# Antibody Fv design against the ribonuclease P protein component from Ignavibacteria

The surface covered by this antibody Fv ran from a lysine-rich helix across neighbouring strands to nearby loops, mixing exposed phenylalanines with charged and polar side chains. It belonged to the protein component of ribonuclease P from Ignavibacteria. All structures and binding outcomes here were predicted by computation, and none was measured.

Target sequence: MKQFGLSTVEKLKRRNEIKKVISFGTTIFSADKKIKAIYFVEENQEKTAVKITPAVFKKLGCAVWRNRIKRLIRESYRLNKHELILKSTRKKKDLKIIFSPQNINEKTNKHVKLDEILPGMLDVINKIKEKI

Starting Fv: VH: QVQLQQSDAELVKPGASVKISCKASGYNITDTFMHWVKQKPEQGLEWIGYIYAELGLIKYNEKFKGKATLTADKSSSTAYMQLNSLTSEDSAVYFCKMNNVDYWGQGTTLTVSS VL: DIVMTQSQKFMSTSLGNRVSVTCKASQNVDDLLAWFQQKPGQSPKTLIYSANQLNSGVPDRFTGSGSGTDFTLTINNVQSEDLAEYFCQQAPSEPTTFGGGTKLEIK

Co-folded model of the target and the binder:
């Protein structure tokens, strides 16, 4: 189970934390226009964490389709998170990130594969890394 | 880099309507929160509302219900605010902004004169 | 609605001085408060978010403090380019509301 998901410390779940990201976070888009990220940066001298969650809205597709997109986003992040986490620790910055599909829905992308998600995810992860 | 470009200044007569546009370069703004803000020199800043067009979410400050109508067009990546039944109290600078600290439009000056 | 009050409408100072701009919320807003700078003829620019977090590209002579209902923006070593109006904004409540602004003059 844990091999396919993020650890508890890496999951952004609390409503107050999500509201802070939505209210004050910085919005960026991947160059391929398939991924949007909203990230919130906070200074933390003692402990740093990078927390993420996928957000896939109900209008985009059925539950099975949406859960597949969430899994692809989590897997893309997990494969590419290490440099970001290392830099956040070195710079003493907490990060909270919401990743969303953009210009992707069940009607236009019924059978989404990792290679459709991964380039956009890598691009936004690198953009966030460069800004911290 | 996202830039928000608003339509030009407007000079209109009382009772008319105006539609102010806000276009993002390079990205589709309908898949994010787009806010509108009114600024008068003597009254400061007032939040009008937001639209998240892709999700069908629209929220208005009660003060502006009936005055403002928020729409967006996905194909042109443009958000719009229509102001109806204009009076001199509507003379102001209007800004669009993304739900983001760095992305404000340049402002659109509206002058309502008799 | 949550009323945001900036009691000083105008402040005057000299280059190099330290000034503090205050903002009071009518209700608790936790740390969900932002500070903006607006120079004449320009759109607002965010200085501080989440009460005390410095926005990217903003000089570190700007600092924010406070939580709950009482907030302060402090400008250390005031520079000529700091001639602007400064606003606070609360984010947690609808409608989101702004302070009335404080105009900083530099002699």
């Amino acid at each position: 189970m844990k091999q396919f998901g993020l650890s508890t410390v890496e999951k952004l779940k609390r409503r107050n934390e999500i509201k802070k990201v939505i209210s004050f976070g910085t919005t960026i888009f991947s160059a391929d226009k398939k991924i949007k990220a909203i990230y919130f940066v906070e200074e933390n001298q003692e402990k740093t964490a990078v927390k993420i969650t996928p957000a896939v809205f109900k209008k985009l597709g059925c539950a099975v389709w949406r859960n597949r997109i969430k899994r692809l986003i989590r897997e893309s992040y997990r494969l590419n998170k290490h440099e970001l986490i290392l830099k956040s620790t070195r710079k003493k910055k907490d990060l909270k990130i919401i990743f969303s599909p953009q210009n992707i829905n069940e009607k236009t992308n019924k059978h989404v594969k990792l290679d459709e998600i991964l380039p956009g995810m890598l691009d936004v992860i690198n953009k966030i890394k460069e800004k911290i | 880099q996202v830039q928000l470009q608003q339509s030009d200044a407007e000079l209109v007569k009382p009772g008319a309507s105006v539609k102010i546009s806000c276009k993002a370069s390079g990205y589709n703004i309908t898949d994010t929160f787009m806010h509108w803000v009114k600024q008068k020199p003597e009254q400061g800043l007032e939040w009008i509302g937001y639209i998240y067009a892709e999700l069908g979410l629209i929220k208005y400050n009660e003060k502006f219900k009936g005055k403002a109508t928020l729409t967006a067009d996905k194909s042109s990546s443009t958000a719009y605010m229509q102001l109806n039944s204009l009076t001199s109290e509507d003379s102001a600078v209007y800004f669009c902004k993304m739900n983001n600290v760095d992305y404000w439009g340049q402002g659109t000056t509206l002058t309502v004169s008799s | 609605d949550i009323v945001m009050t900036q009691s000083q409408k105008f402040m005057s100072t000299s280059l190099g001085n330290r000034v503090s701009v205050t903002c009071k919320a009518s209700q608790n807003v936790d740390d969900l408060l932002a500070w903006f700078q607006q120079k004449p003829g320009q759109s607002p620019k965010t200085l501080i978010y989440s009460a005390n977090q410095l926005n990217s590209g903003v000089p570190d002579r700007f600092t924010g403090s406070g939580s709950g209902t009482d907030f302060t923006l402090t400008i250390n070593n005031v520079q000529s380019e700091d001639l602007a109006e400064y606003f606070c904004q609360q984010a947690p409540s609808e409608p989101t509301t702004f302070g009335g602004g404080t105009k900083l003059e530099i002699k």

Residues were numbered sequentially along each chain, with no antibody numbering scheme. In the starting model, light L32, A34, Y49, S50 and A91 surrounded target F24, and light D31 formed a salt bridge with target K20. Heavy Y27 and M98 lay against target F29, heavy D31 and Y52 hydrogen-bonded to target K36, and heavy L55 rested on target F57. Each trial was built on, and compared with, the best design up to that point, called the parent sequence.

Trial 1. Variant heavy F33→Y / light P92→F was predicted to behave as an improved binder. Heavy 33, in CDR-H1, had no stable contact with the target before or after gaining its hydroxyl. Light 92, in CDR-L3, made the same backbone hydrogen bond to target K19 with either residue. The contacts therefore did not explain the gain, and both edits were carried forward.

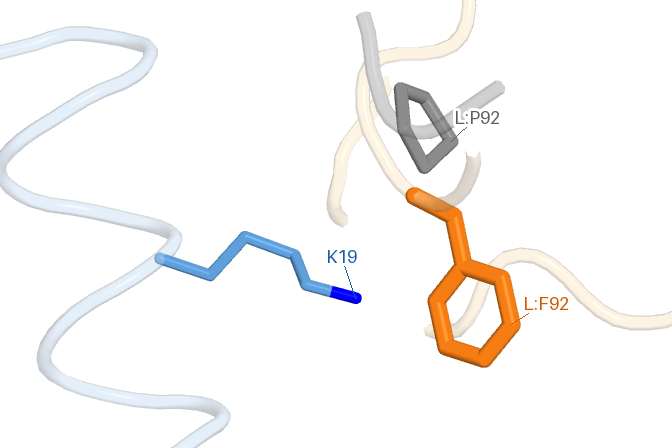
Light P92→F beside target K19, with the old side chain in gray, the new one in orange and the target in blue. Throughout, dashed lines are the polar contacts of just the one model drawn; the discussion ignores those that don't recur across predictions.

Trial 2. The heavy Y27→I / light Y49→E variant was predicted to bind the target far worse. No reliable bound structure emerged. In the parent sequence, heavy Y27 of CDR-H1 had rested on target F29, while the framework residue light Y49 had covered target F24 and F40 and hydrogen-bonded to the backbone of V41. Both edits removed a ring from an aromatic patch, and a carboxylate would be a poor partner for phenylalanines, but either edit could have caused the loss. Neither was kept.

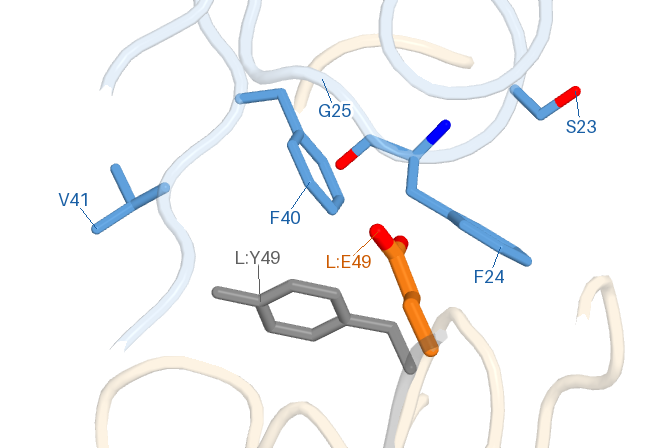
Light Y49→E, overlaid on the parent's pose, near target F24, F40 and V41.

Trial 3. What heavy E54→K / light A34→F did, in the prediction, was reduce binding sharply. The variant could not be placed on the target with confidence. Heavy E54 in CDR-H2 had only grazed target K59, and light A34 in CDR-L1 had sat against target F24. The new lysine may have been repelled by a basic surface, or the new ring may have overfilled the space beside F24. The parent sequence stayed as it was.

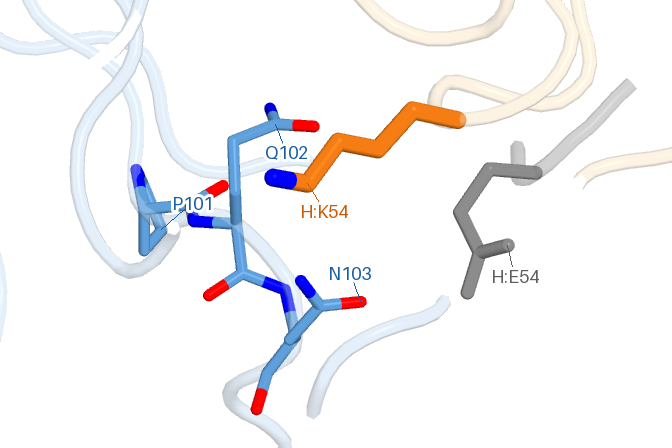
Heavy E54→K, overlaid on the parent's pose, near target P101, Q102 and N103.

Trial 4. The heavy Y52→R / light L32→F mutant looked like a large step backward in predicted binding. Its position on the target was uncertain, so new contacts could not be assigned. Heavy Y52 in CDR-H2 had hydrogen-bonded to target K36, and light L32 in CDR-L1 had nestled among target K19, K20 and F24. Arginine would bring a like charge close to K36, and phenylalanine would need more room than leucine, so both were plausible culprits. Both were discarded.

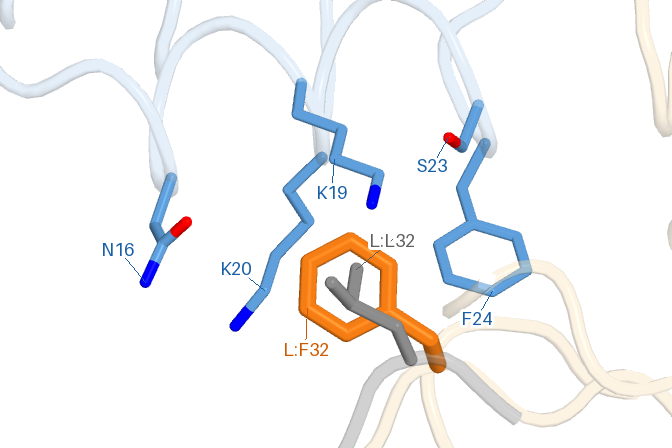
Light L32→F among target N16, K19, K20 and F24.

Trial 5. With heavy V101→P / light Q53→K, the target was expected to be held more tightly. Light Q53 in CDR-L2 had touched target E42 and hydrogen-bonded to the backbone of E43, whereas the lysine lay along F40 and E42 and formed a salt bridge with E42. Heavy 101, in CDR-H3, gave up its contact with target F24. Elsewhere, heavy D31 reached target F29 and light D30 bonded to target N16, while heavy N99 and light Y49 lost hydrogen bonds to the target backbone and light A91 left target F24. Charge pairing was a reasonable explanation, though the edits were not tested separately. Both entered the parent sequence.

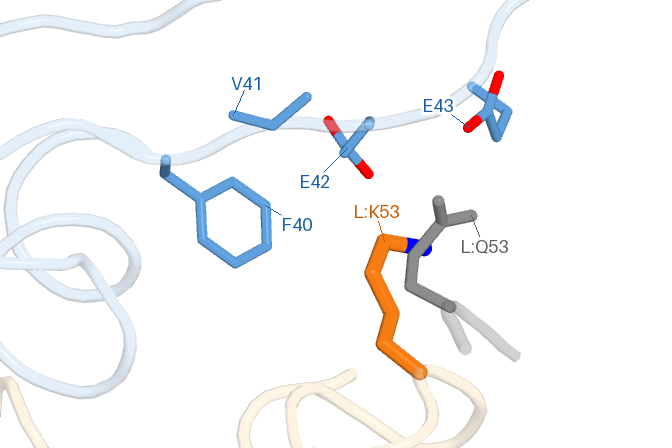
Light Q53→K beside target F40, E42 and E43.

Trial 6. Variant heavy L55→I / light F92→P behaved as a weaker binder in the prediction. The isoleucine, in CDR-H2, stayed against target F57 and added a backbone hydrogen bond to K59, and the restored light P92 kept the backbone bond to target K19. Heavy E54 gained a hydrogen bond to target Q102, while light K53 lost its packing against target E42. The extra hydrogen bonds did not yield a better design, and the contacts offered no clear reason for the decline. The edits were dropped.

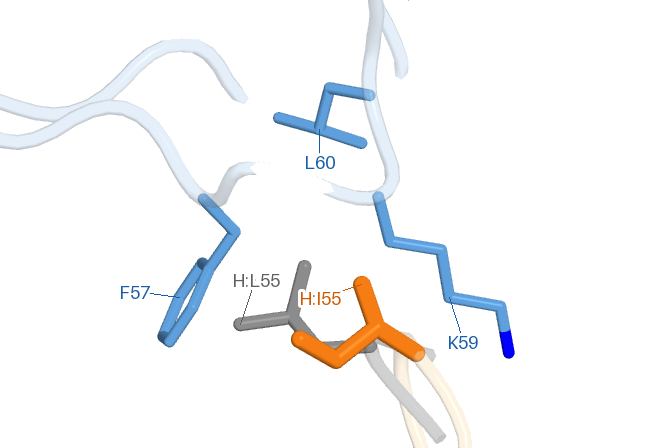
Heavy L55→I near target F57, K59 and L60.

Trial 7. The heavy D31→S / light K53→Q variant was predicted to bind the target worse. Heavy D31 in CDR-H1 had touched target F29 and Q102, with a hydrogen bond to Q102 and a backbone bond to K36. Serine retained only the F29 contact. Glutamine at light 53 still touched target E42 but lost the salt bridge and the contact with F40. Light A91 regained target F24, which apparently did not offset the losses at the edited sites. The parent sequence kept heavy D31 and light K53.

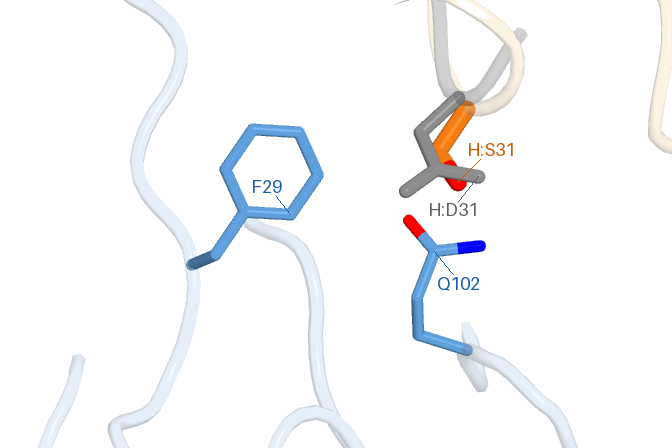
Heavy D31→S near target F29 and Q102.

Trial 8. The computed effect of heavy N100→P was a large reduction in binding. This CDR-H3 asparagine had lain along target G25, T26 and T27, hydrogen-bonding to the backbone of G25 and, through its own backbone, to T27. Proline only brushed target I22, G25 and T27, although heavy N99 picked up a bond to the backbone of target S23. Proline has neither a side-chain amide nor a backbone NH, and it restricts loop shape, so it probably could not match this exposed stretch of main chain. The asparagine was retained.

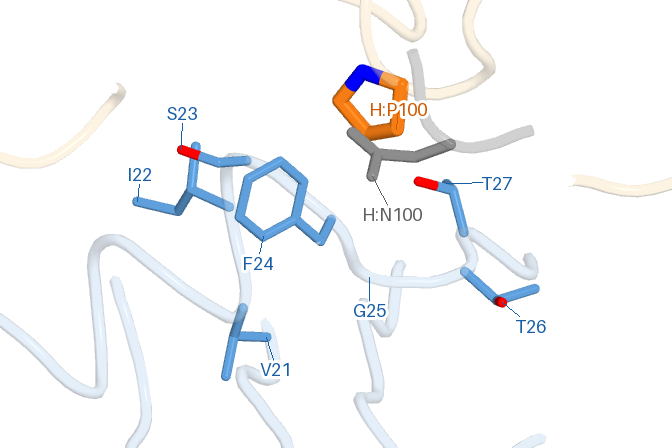
Heavy N100→P beside the target segment from V21 to T27.

Trial 9. The heavy L55→G mutant looked like a large improvement in predicted binding. Leucine had rested on target F57, whereas glycine made only glancing contact with F57 and K59. The gains came from its CDR-H2 neighbours: heavy Y52 now lay against target F57, heavy A53 made a backbone hydrogen bond to target K59, and heavy E54 bonded to the backbone of target N103. Glycine probably gave the loop room or flexibility that neither leucine nor isoleucine allowed. The edit joined the parent sequence.

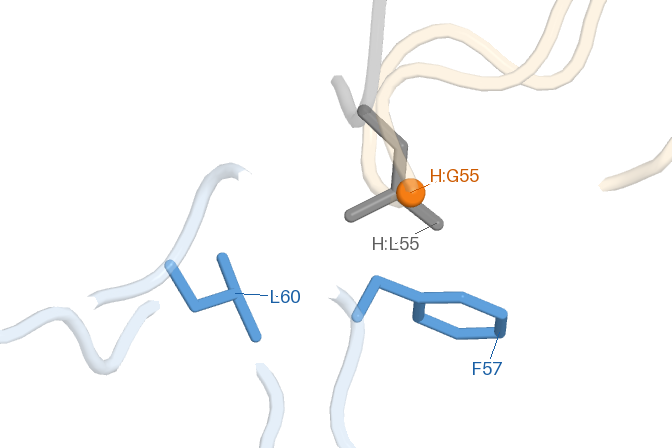
Heavy L55→G near target F57 and L60.

Trial 10. With heavy N100→P on the updated parent sequence, the target was expected to be held far more weakly. This time proline did settle against target I22 and I38, but the hydrogen bonds to G25 and T27 were again lost. Heavy N99 bonded to the backbone of target S23, while heavy E54 lost target N103 and light A34 lost target F24. The repeated result suggested that nonpolar contact could not replace the asparagine's hydrogen bonding. The edit was not kept.

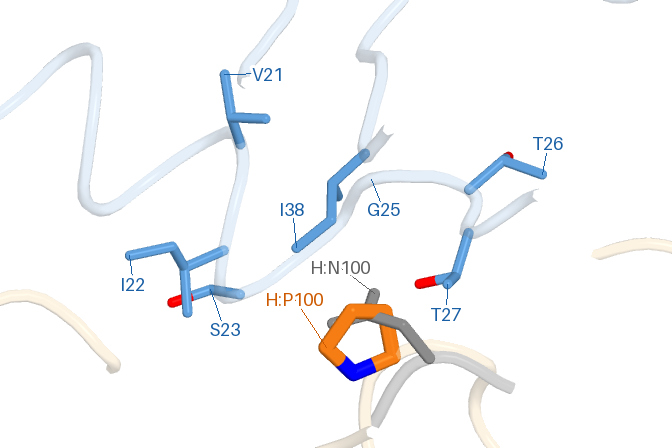
Heavy N100→P near target I22, G25, T27 and I38.

Trial 11. Variant heavy T32→F / light A91→V was modelled as an improved binder. Heavy T32 in CDR-H1 had scarcely reached target K36, whereas phenylalanine lay against target T27 and F29, and heavy Y27 lost its own F29 contact. In CDR-L3, valine turned the loose contacts of light A91 into packing against target S23 and F24. Each larger hydrophobic side chain seemed to fill spare room beside a target ring, though their separate contributions were unknown. Both were carried forward.

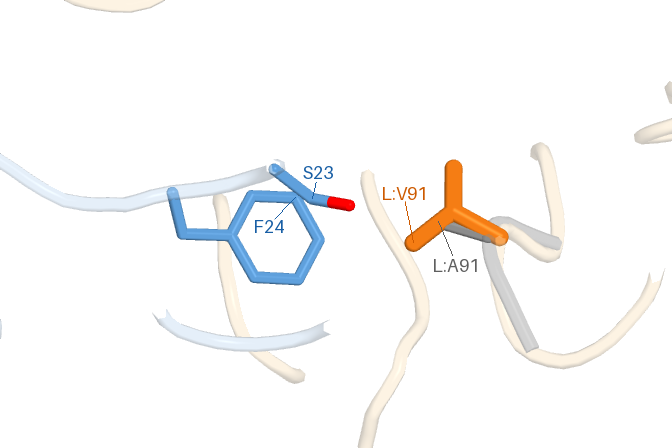
Light A91→V beside target S23 and F24.

Trial 12. The heavy A53→E / heavy N99→T variant was predicted to bind the target about as well as the parent sequence. Heavy 53 kept its backbone hydrogen bond to target K59, and the glutamate formed no salt bridge with that lysine. Heavy 99, in CDR-H3, remained at the fringe of target I22 and S23. Neither side chain appeared to contribute much, and the parent sequence was left unchanged.

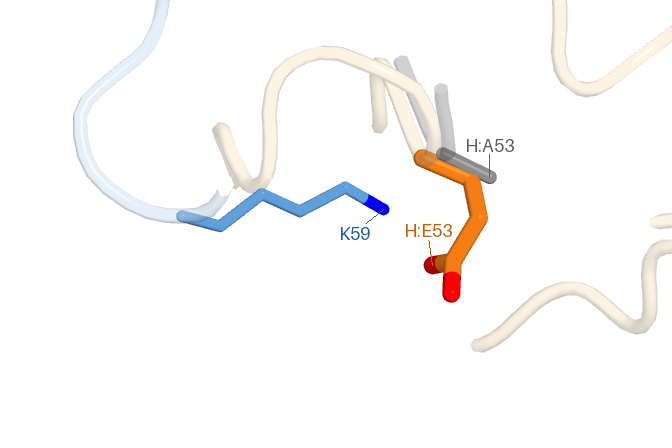
Heavy A53→E beside target K59.

Trial 13. The predicted effect of heavy Y52→G / heavy L57→S was to reduce binding. Heavy Y52 had both hydrogen-bonded to target K36 and lain against target F57, and glycine made no lasting contact. Heavy L57 had also covered target F57, which serine hardly reached. Unlike the trimming at heavy 55, these CDR-H2 edits brought no compensating contacts, and they probably left the target's ring too exposed. Neither was adopted.

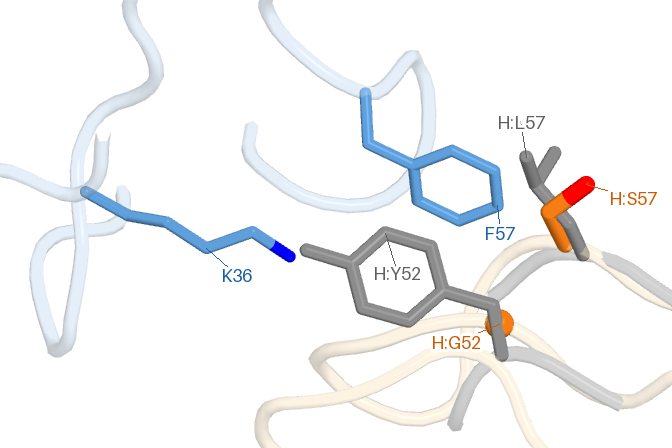
Heavy Y52→G / heavy L57→S near target K36 and F57.

Trial 14. The light L32→F / light A34→L mutant looked like a step backward in predicted binding. The phenylalanine kept the contacts with target N16, K20 and F24 and added K19, while the new leucine still touched F24. Around them, however, heavy N100 lost a hydrogen bond to the backbone of target I22, light D30 lost its bond to target N16, and light Y49 left target F40. Extra bulk in CDR-L1 may have displaced these neighbours, which would also fit trials 3 and 4. The edits were discarded.

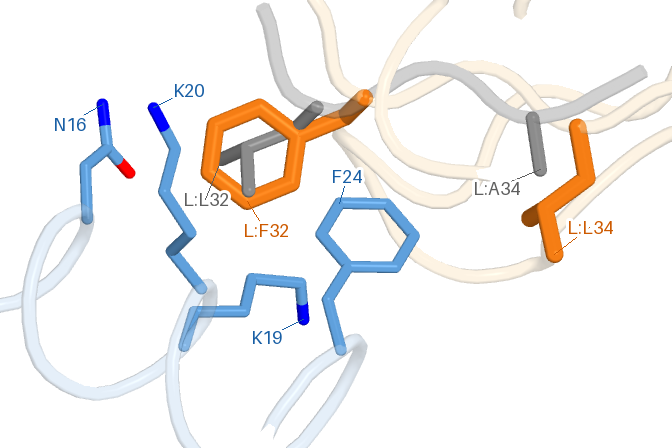
Light L32→F / light A34→L near target N16, K19, K20 and F24.

The best design overall came from trial 11 and carried heavy T32→F / F33→Y / L55→G / V101→P and light Q53→K / A91→V / P92→F. It was predicted to bind far better than the starting Fv, with a confidently modelled interface.

Final Fv: VH: QVQLQQSDAELVKPGASVKISCKASGYNITDFYMHWVKQKPEQGLEWIGYIYAEGGLIKYNEKFKGKATLTADKSSSTAYMQLNSLTSEDSAVYFCKMNNPDYWGQGTTLTVSS VL: DIVMTQSQKFMSTSLGNRVSVTCKASQNVDDLLAWFQQKPGQSPKTLIYSANKLNSGVPDRFTGSGSGTDFTLTINNVQSEDLAEYFCQQVFSEPTTFGGGTKLEIK

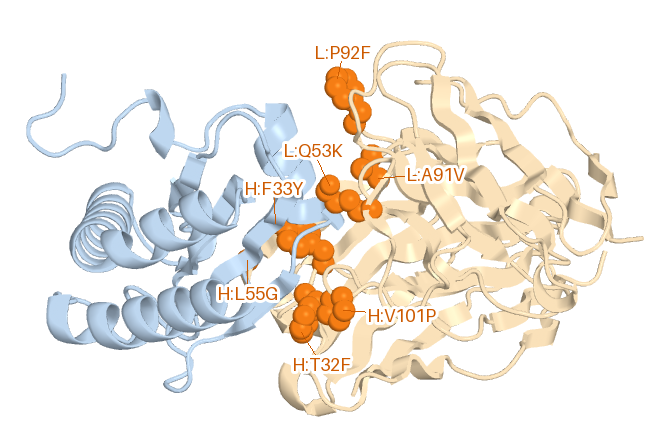
The final complex, with the target in pale blue, the Fv in pale orange and the side chains that differ from the start as orange spheres.

Overall, the predictions favored a close fit around the target's exposed phenylalanines. Target F24 and F40 were best served by aromatic light Y49, small light A34 and S50, and medium-sized aliphatic light L32 and V91. Target F29 suited a ring at heavy 32, and target F57 suited heavy Y52 and L57, with glycine at heavy 55. The favored polar partners were heavy N100 along the target backbone from I22 to T27, heavy D31 and Y52 at target K36, light D31 at target K20, and lysine at light 53 beside target E42.

The clearest thing to avoid was proline at heavy 100. On the weaker evidence of paired edits, the predictions also disfavored more bulk at light 32 and 34, an acid at light 49, positive charge at heavy 52 or 54, and smaller side chains at heavy 31, 52 and 57.